# Exploring a minibinder against HypA

The target is the hydrogenase maturation factor HypA from Rhodobacter capsulatus.

Target sequence: MHEMSIVEGIRTAIEEAARANGFAKVTRVRLEIGRLAGVERAALDFAFDVVLRGSLAEGAAVQIIDLPGQAACFDCGKTVEIEHRLDICPECGGTRLLVQGGDEMRIKDLEVL

Starting binder sequence: VRRVDIEEDLGGFEQAEEDLIELARRQRDFRVAREFEEEFEAIARRFGARRRRFTRAEREEYRAALVELFLRLLAQ

Folding the sequences together gives this model.
Amino acid sequence: MHEMSIVEGIRTAIEEAARANGFAKVTRVRLEIGRLAGVERAALDFAFDVVLRGSLAEGAAVQIIDLPGQAACFDCGKTVEIEHRLDICPECGGTRLLVQGGDEMRIKDLEVL
Amino acid sequence: VRRVDIEEDLGGFEQAEEDLIELARRQRDFRVAREFEEEFEAIARRFGARRRRFTRAEREEYRAALVELFLRLLAQ
């Protein structure tokens, strides 16, 4: 499952950060997830429960910060906001869109003890 | 409680590559789609895209390099 792989990456990053920064417990994970990243929230929540069990981040609160979708339109030359990868340009109706933002997934920060 | 910043991107690299291939196919530039598909791997190796997580800045640089290749192929 895509969301399981995401959270496995998150666990690895948290463990690396713990070694580098000397913390032993994570109480909150803040994530930035793009609107176009294709992440299902319920699946992500499930993956957090399963993957972080037994880790220093078990039971951490999860905060999702939603990032807007952005695309360059090669038909009209404008940068536009889109909701889905298959959207057409809301300005001109063109279909030649290249995603420029809103497909990222990253940890913004951790709250730790 | 203290806050620790992390600057690692957790995904999206293969999507940019696929987006550009699909864009070429939608325009019926099948030569560009094929050549891009053959050539982007050198850029991926230069950035280490298959071996590590990127920062936001590295992801933006990688995407820019892919677009530069794509535009060069369109101009031929």

All structures here are computed models of binder and target, and every outcome is a prediction drawn from them, not a measurement.

## 1. What happens when binder Arg2 changes to Tyr and Arg59 to Asp?

The mutant is a poorer predicted binder, so the starting design remains the running best. Arg2, in the binder's first strand, pairs its backbone with target Val112 and hydrogen-bonds to the backbone of target Asn21. Arg59, in the binder's third helix, has no consistent partner. The mutant cannot be placed reliably on HypA, so its contacts cannot show which change is responsible.

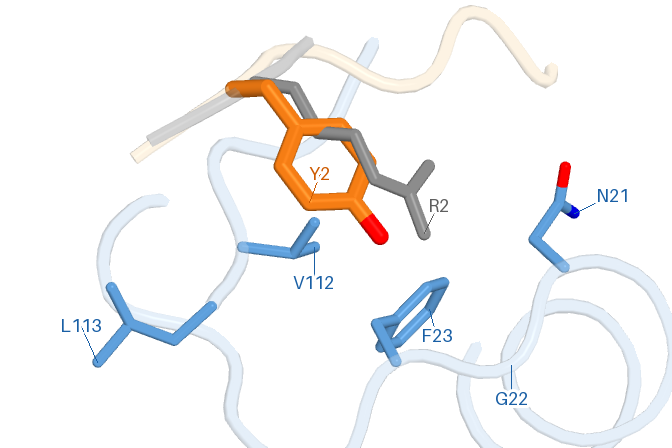
Binder Arg2 to Tyr, with the old side chain gray, the new one orange, and target residues including Asn21 and Val112 blue. Only one of the repeated predictions is pictured each time, with dashes for its possible hydrogen bonds; the discussion ignores those that don't recur across predictions.

## 2. How does the binder fare with Val4 to Ile and Arg26 to His?

This pair is expected to reduce affinity and is dropped. Val4, in the first strand, rests against target Phe23 and Val112, while Arg26, in the first helix, hydrogen-bonds to the backbone of target Thr95. Histidine may be too short for that bond, but the modelled complex is too uncertain to tell.

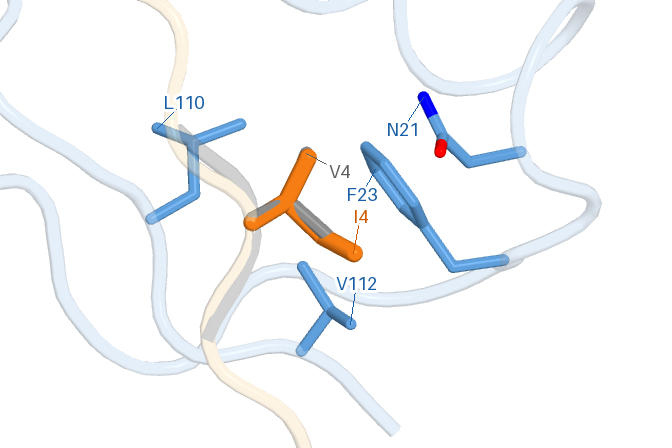
Binder Val4 to Ile beside target Asn21, Phe23, Leu110 and Val112.

## 3. What do Glu7 to Asp and Gly11 to Ile do for the binder?

The predicted effect is positive, and this mutant becomes the running best. In the binder's second strand, Glu7 has no stable contact, whereas Asp7 forms a salt bridge with target Arg106 and backbone hydrogen bonds with target Ile107 and Lys108.

In the following loop, Gly11 only grazes target Met105, while Ile11 lies against target Ile6, Glu104 and Met105. Tighter strand pairing and added nonpolar contact may both contribute, but their effects cannot be separated.

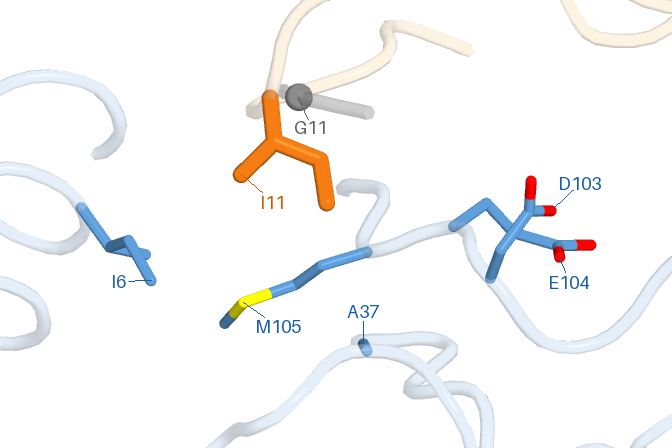
Binder Gly11 to Ile near target Ile6, Ala37, Glu104 and Met105.

## 4. What follows from changing binder Glu8 to Leu and Leu10 to Val?

Together they are expected to enhance affinity, and both are carried forward. Leu8 keeps the second strand's backbone bond to target Ile107 while removing a negative charge near target Glu16, which plausibly eases repulsion. In the binder loop, the smaller Val10 gives up target Ile6 and Arg106 but still meets target Ile10, Met105 and Ile107. Either change could account for the gain.

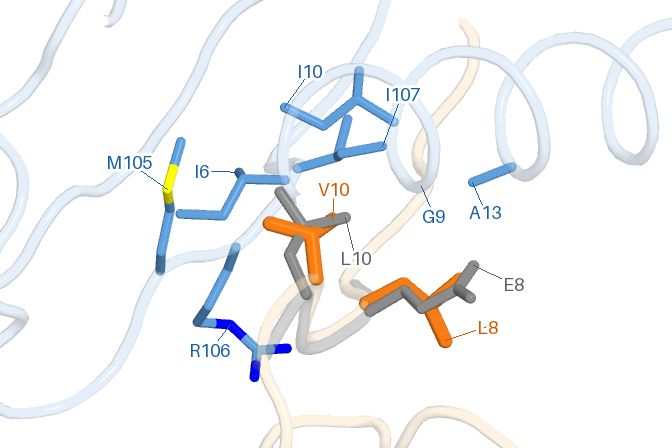
Binder Leu10 to Val and Glu8 to Leu, with target Ile10, Met105 and Ile107.

## 5. How does binder Val4 to Ile combine with Leu20 to His?

The combination is computed to be strongly unfavorable, leaving the running best as it is. Ile4 retains valine's contacts and adds target Asn21. His20, in the first helix, sits against target Leu98 as leucine does, though its polar ring may suit that greasy neighbor less. Elsewhere, binder Arg2 and Gln27 lose hydrogen bonds to target Asn21 and Arg96, which may be part of the cost.

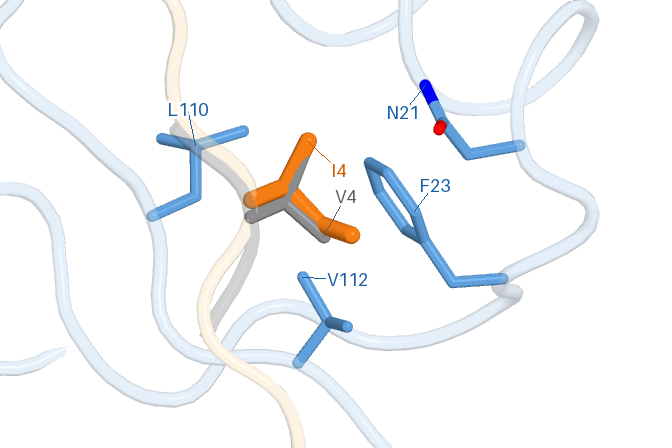
Binder Val4 to Ile among target Asn21, Phe23, Leu110 and Val112.

## 6. What if the binder takes Leu8 to Glu, Val10 to Phe and Ala16 to Leu?

These changes are predicted to be harmful, and none is kept. Glu8 puts a negative charge back near target Glu16. The bulky Phe10 reaches target Gly9 and Ala13 but stops nestling against Met105, although the backbone bond survives. Leu16, in the first helix, loses alanine's faint contact with target Asp103. Binder Asp7 also loses its salt bridge, so renewed repulsion and a disturbed strand are both possible causes.

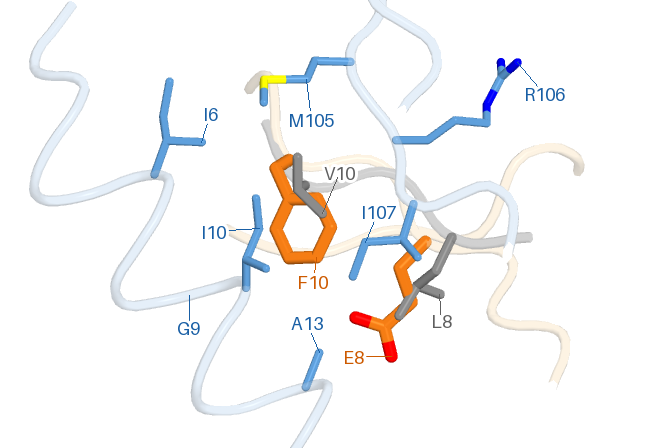
Binder Val10 to Phe and Leu8 to Glu, with target Gly9, Ile10, Ala13 and Met105.

## 7. Where do Arg3 to Glu, Asp7 to Glu and Phe54 to Tyr leave the binder?

They make it a far poorer predicted binder and are discarded. In the first strand, Glu3 trades arginine's salt bridge with target Asp109 for bridges to target Arg28 and Arg30, but now has Asp109 as a like-charged neighbor. Binder Glu7 adds a bridge to target Lys108 while approaching target Glu32. At loop position 54, a marginal contact with target Arg106 disappears. Repulsion between acids may outweigh the new salt bridges.

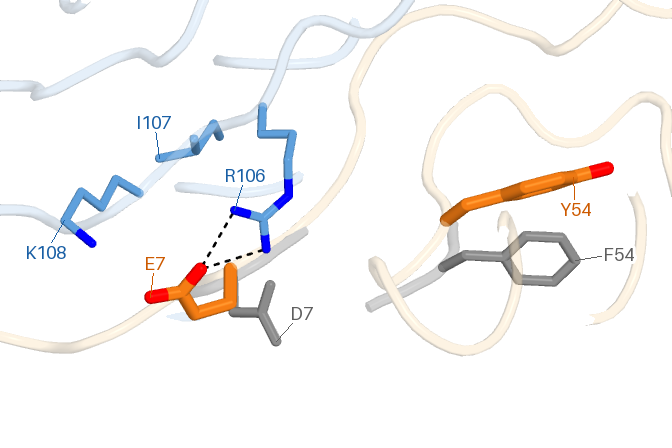
Binder Asp7 to Glu and Phe54 to Tyr, with target Arg106, Ile107 and Lys108.

## 8. What comes of binder Val4 to Ile, Asp5 to Pro, Leu20 to His and Val67 to Thr?

The set is computed to be favorable, and all four enter the running best. Ile4 and His20 make the same contacts as in mutant 5, so the reversal points to the other two changes, singly or together.

Pro5 removes a first-strand negative charge beside target Asp109 and only brushes that residue and Lys108. In the third helix, Thr67 exchanges a slight contact with target Leu98 for one with Gln100. Relief of repulsion at position 5 is a reasonable inference, though it is not tested alone.

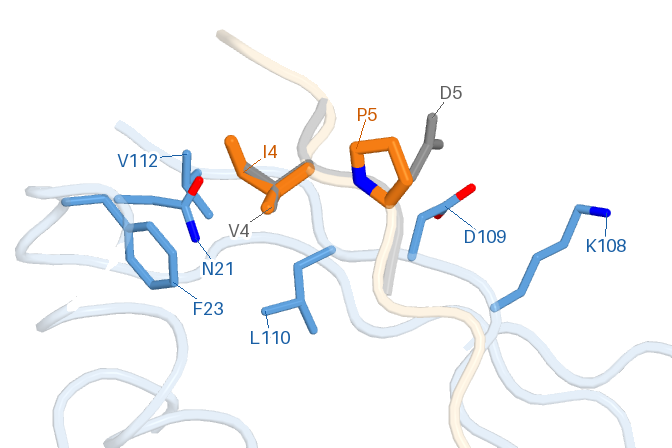
Binder Val4 to Ile and Asp5 to Pro, with target Phe23, Lys108, Asp109 and Val112.

## 9. What is the effect of binder Gln15 to Thr alone?

It is expected to reduce affinity sharply, so Gln15 stays. This first-helix glutamine lies along target Arg85, whereas threonine scarcely reaches Arg85 or Asp103. The position probably needs the longer side chain, and threonine's branching near the backbone is also less suited to a helix.

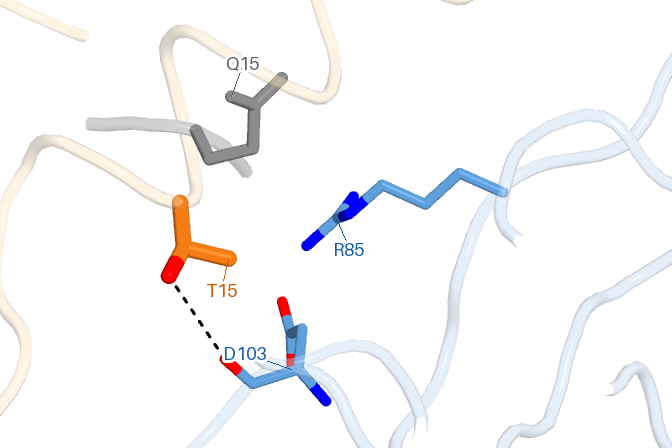
Binder Gln15 to Thr near target Arg85 and Asp103.

## 10. How does the binder respond to Val10 to Leu and Gln27 to Val?

The predicted effect is strongly negative, and the running best stands. Leu10 keeps valine's contacts and adds target Ile6, but neighboring binder Ile11 loses target Glu104. In the first helix, Gln27 leans on target Arg96, which the short Val27 hardly reaches. Lost reach at 27 or a shifted loop could explain the result.

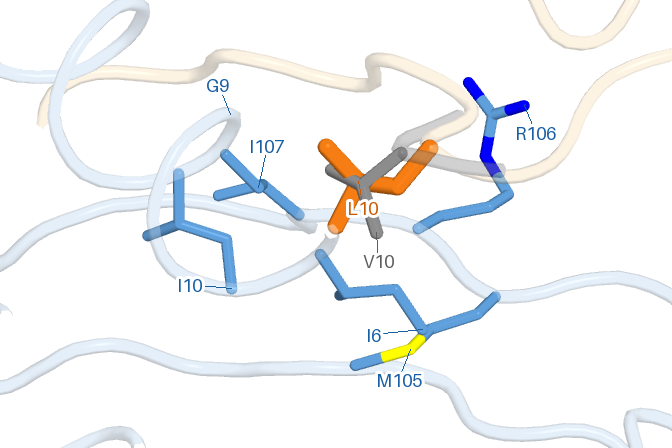
Binder Val10 to Leu amid target Ile6, Ile10, Met105 and Ile107.

## 11. What about binder Gln27 to Met?

This single change is predicted to be helpful and joins the running best. The side chain switches from target Arg96 to target Phe74, and flexible, nonpolar methionine is probably a good partner for that aromatic ring. Binder Arg26 also regains its hydrogen bond to target Thr95, while binder Leu74 loses contact with the ring.

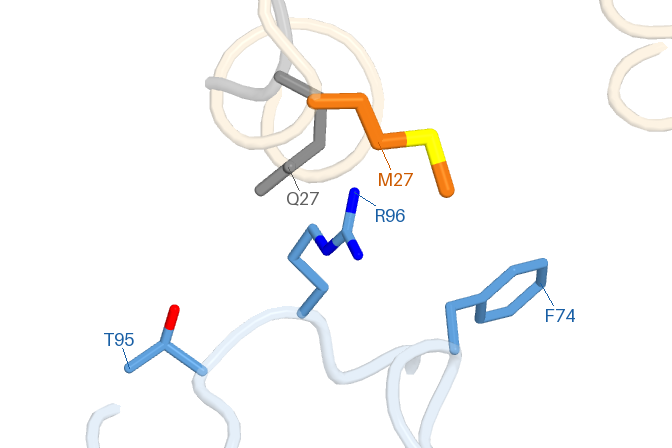
Binder Gln27 to Met beside target Phe74, Thr95 and Arg96.

## 12. What results from binder Phe13 to Thr, Ala16 to Ile and Phe40 to Ser?

The mutant is a better predicted binder and takes over as the running best. Neither loop position 13 nor second-helix position 40 holds a lasting contact with HypA, before or after. Ile16, like alanine, merely skims target Asp103. The contacts do not explain this gain.

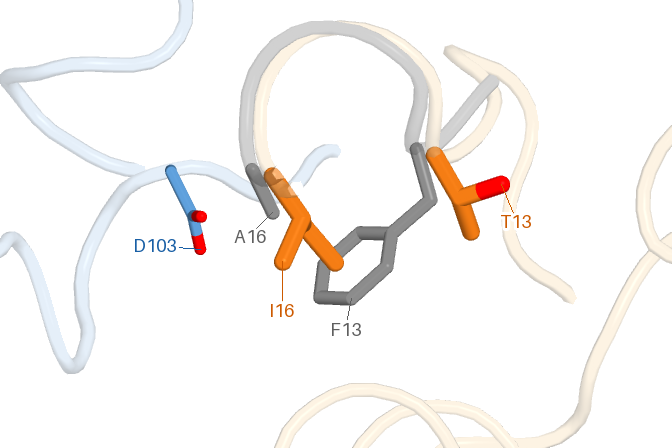
Binder Ala16 to Ile and Phe13 to Thr, with target Asp103.

## 13. How do binder Ile11 to Val and Phe70 to Pro play out?

They are predicted to be very harmful, and neither is retained. Val11 still meets target Ile6 and Met105 but loses Ala37 and Glu104. Pro70 contacts target Phe74, as phenylalanine does, yet binder Met27 loses its hold on that ring. Proline lacks the backbone hydrogen that helical bonding needs, so it may distort the third helix.

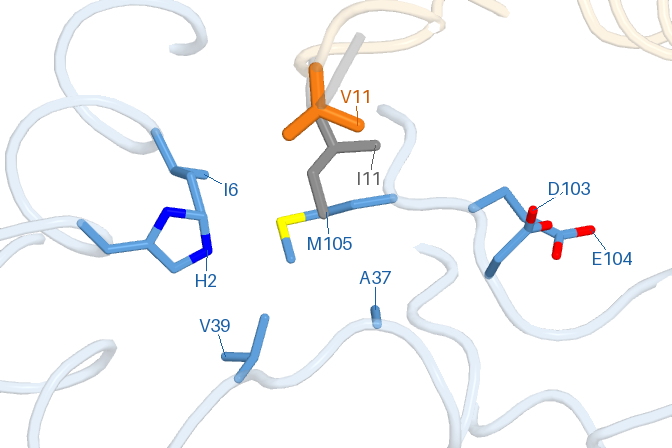
Binder Ile11 to Val near target Ile6, Ala37, Glu104 and Met105.

## 14. What happens with binder Ile4 to Ala, Arg63 to Glu and Phe70 to Lys?

This mutant is computed to be highly unfavorable and is set aside. In the running best, Ile4 fits against target Asn21, Phe23 and Val112, and Phe70 against target Phe74. Arg63, in the third helix, forms a salt bridge with target Asp103 and hydrogen-bonds to the backbone of target Val99 and Gln100.

No dependable binding arrangement emerges for the mutant. Shrinking one nonpolar group, replacing another with a charge and putting an acid near Asp103 could each contribute.

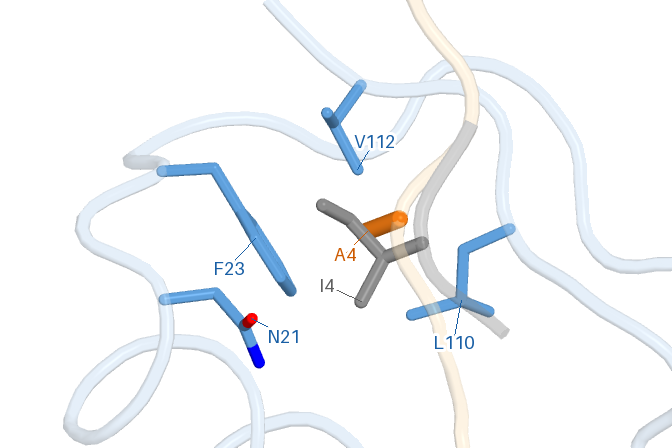
Binder Ile4 to Ala with target Asn21, Phe23, Leu110 and Val112.

## 15. What does binder Ile11 to Val do by itself?

It is predicted to be harmless but offers no clear gain, so Ile11 remains. Valine keeps target Ile6 and Met105, loses Ala37 and Glu104, and picks up target Met1. Either branched side chain seems adequate, which implicates Phe70 to Pro, alone or in combination, in the large loss of mutant 13.

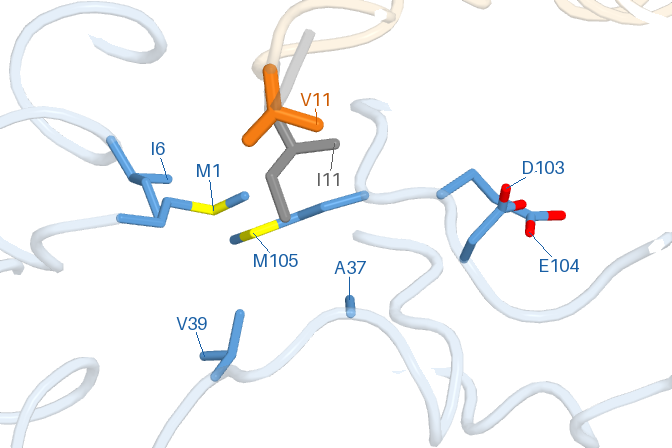
Binder Ile11 to Val beside target Met1, Ile6 and Met105.

## 16. How do Val1 to Ile and Arg26 to Lys affect the binder?

The predicted effect is about neutral, and the running best is unchanged. At the start of the binder chain, Ile1 rests on target Glu111 just as valine does. Lys26 preserves arginine's hydrogen bond to the backbone of target Thr95. Similar side chains appear to do the same jobs.

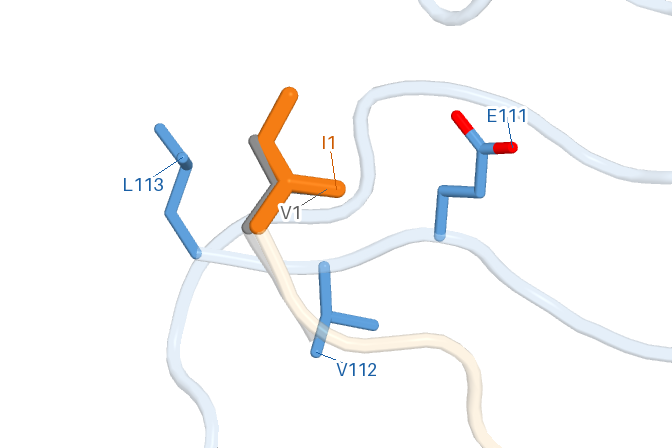
Binder Val1 to Ile near target Glu111, Val112 and Leu113.

## 17. What if binder Arg3 changes to Lys and Met27 to Tyr?

Affinity is expected to stay about the same, and the changes are not adopted. Lys3, like arginine, lies against target Asp109 and near the positive target Arg30. Tyr27 keeps target Phe74 and adds Arg96, while binder Phe70 loses contact with Phe74. The gains and losses may cancel.

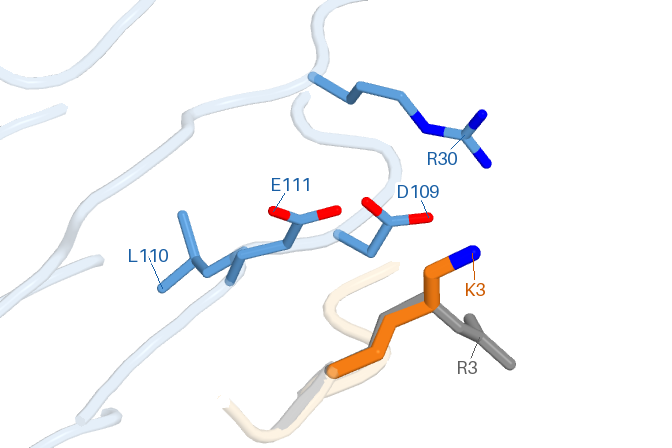
Binder Arg3 to Lys with target Arg30, Asp109 and Glu111.

## Which design is the overall best?

Mutant 12 comes out on top and is a far better predicted binder than the start. It carries Val4 to Ile, Asp5 to Pro, Glu7 to Asp, Glu8 to Leu, Leu10 to Val, Gly11 to Ile, Phe13 to Thr, Ala16 to Ile, Leu20 to His, Gln27 to Met, Phe40 to Ser and Val67 to Thr.

Final binder sequence: VRRIPIDLDVIGTEQIEEDHIELARRMRDFRVAREFEEESEAIARRFGARRRRFTRAEREEYRAALTELFLRLLAQ

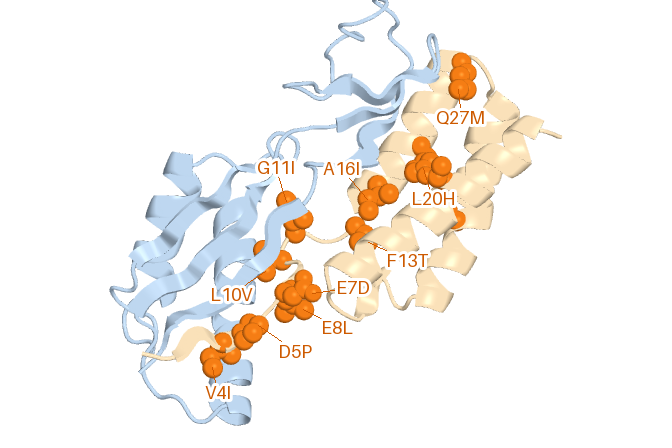
The whole final complex, with the target pale blue, the binder pale orange and the side chains that differ from the start as orange spheres.

## What does HypA want from a binder?

The predictions favor a binder whose residues 2 to 10 pair their backbone with the target stretch from Met105 to Val112. In and beside this segment, they favor a branched nonpolar residue at 4 against target Phe23, Asp at 7 near target Arg106, a compact Val at 10, and Ile or Val at 11 against target Ile6 and Met105. Uncharged residues at 5 and 8 appear to suit the nearby target Asp109 and Glu16. Most of these preferences are inferred from combined changes.

On the binder's helices, single changes support Gln at 15 against target Arg85 and Met at 27 against target Phe74, where Tyr also seems tolerated. The best model also has Arg59 and Arg63 bridging to target Asp103, and a long basic side chain at 26 reaching target Thr95.

The predictions argue against Thr at 15 and, less directly, against acids facing target acids, Ala at 4, bulky residues at 10, a short side chain at 27 and proline at helical position 70.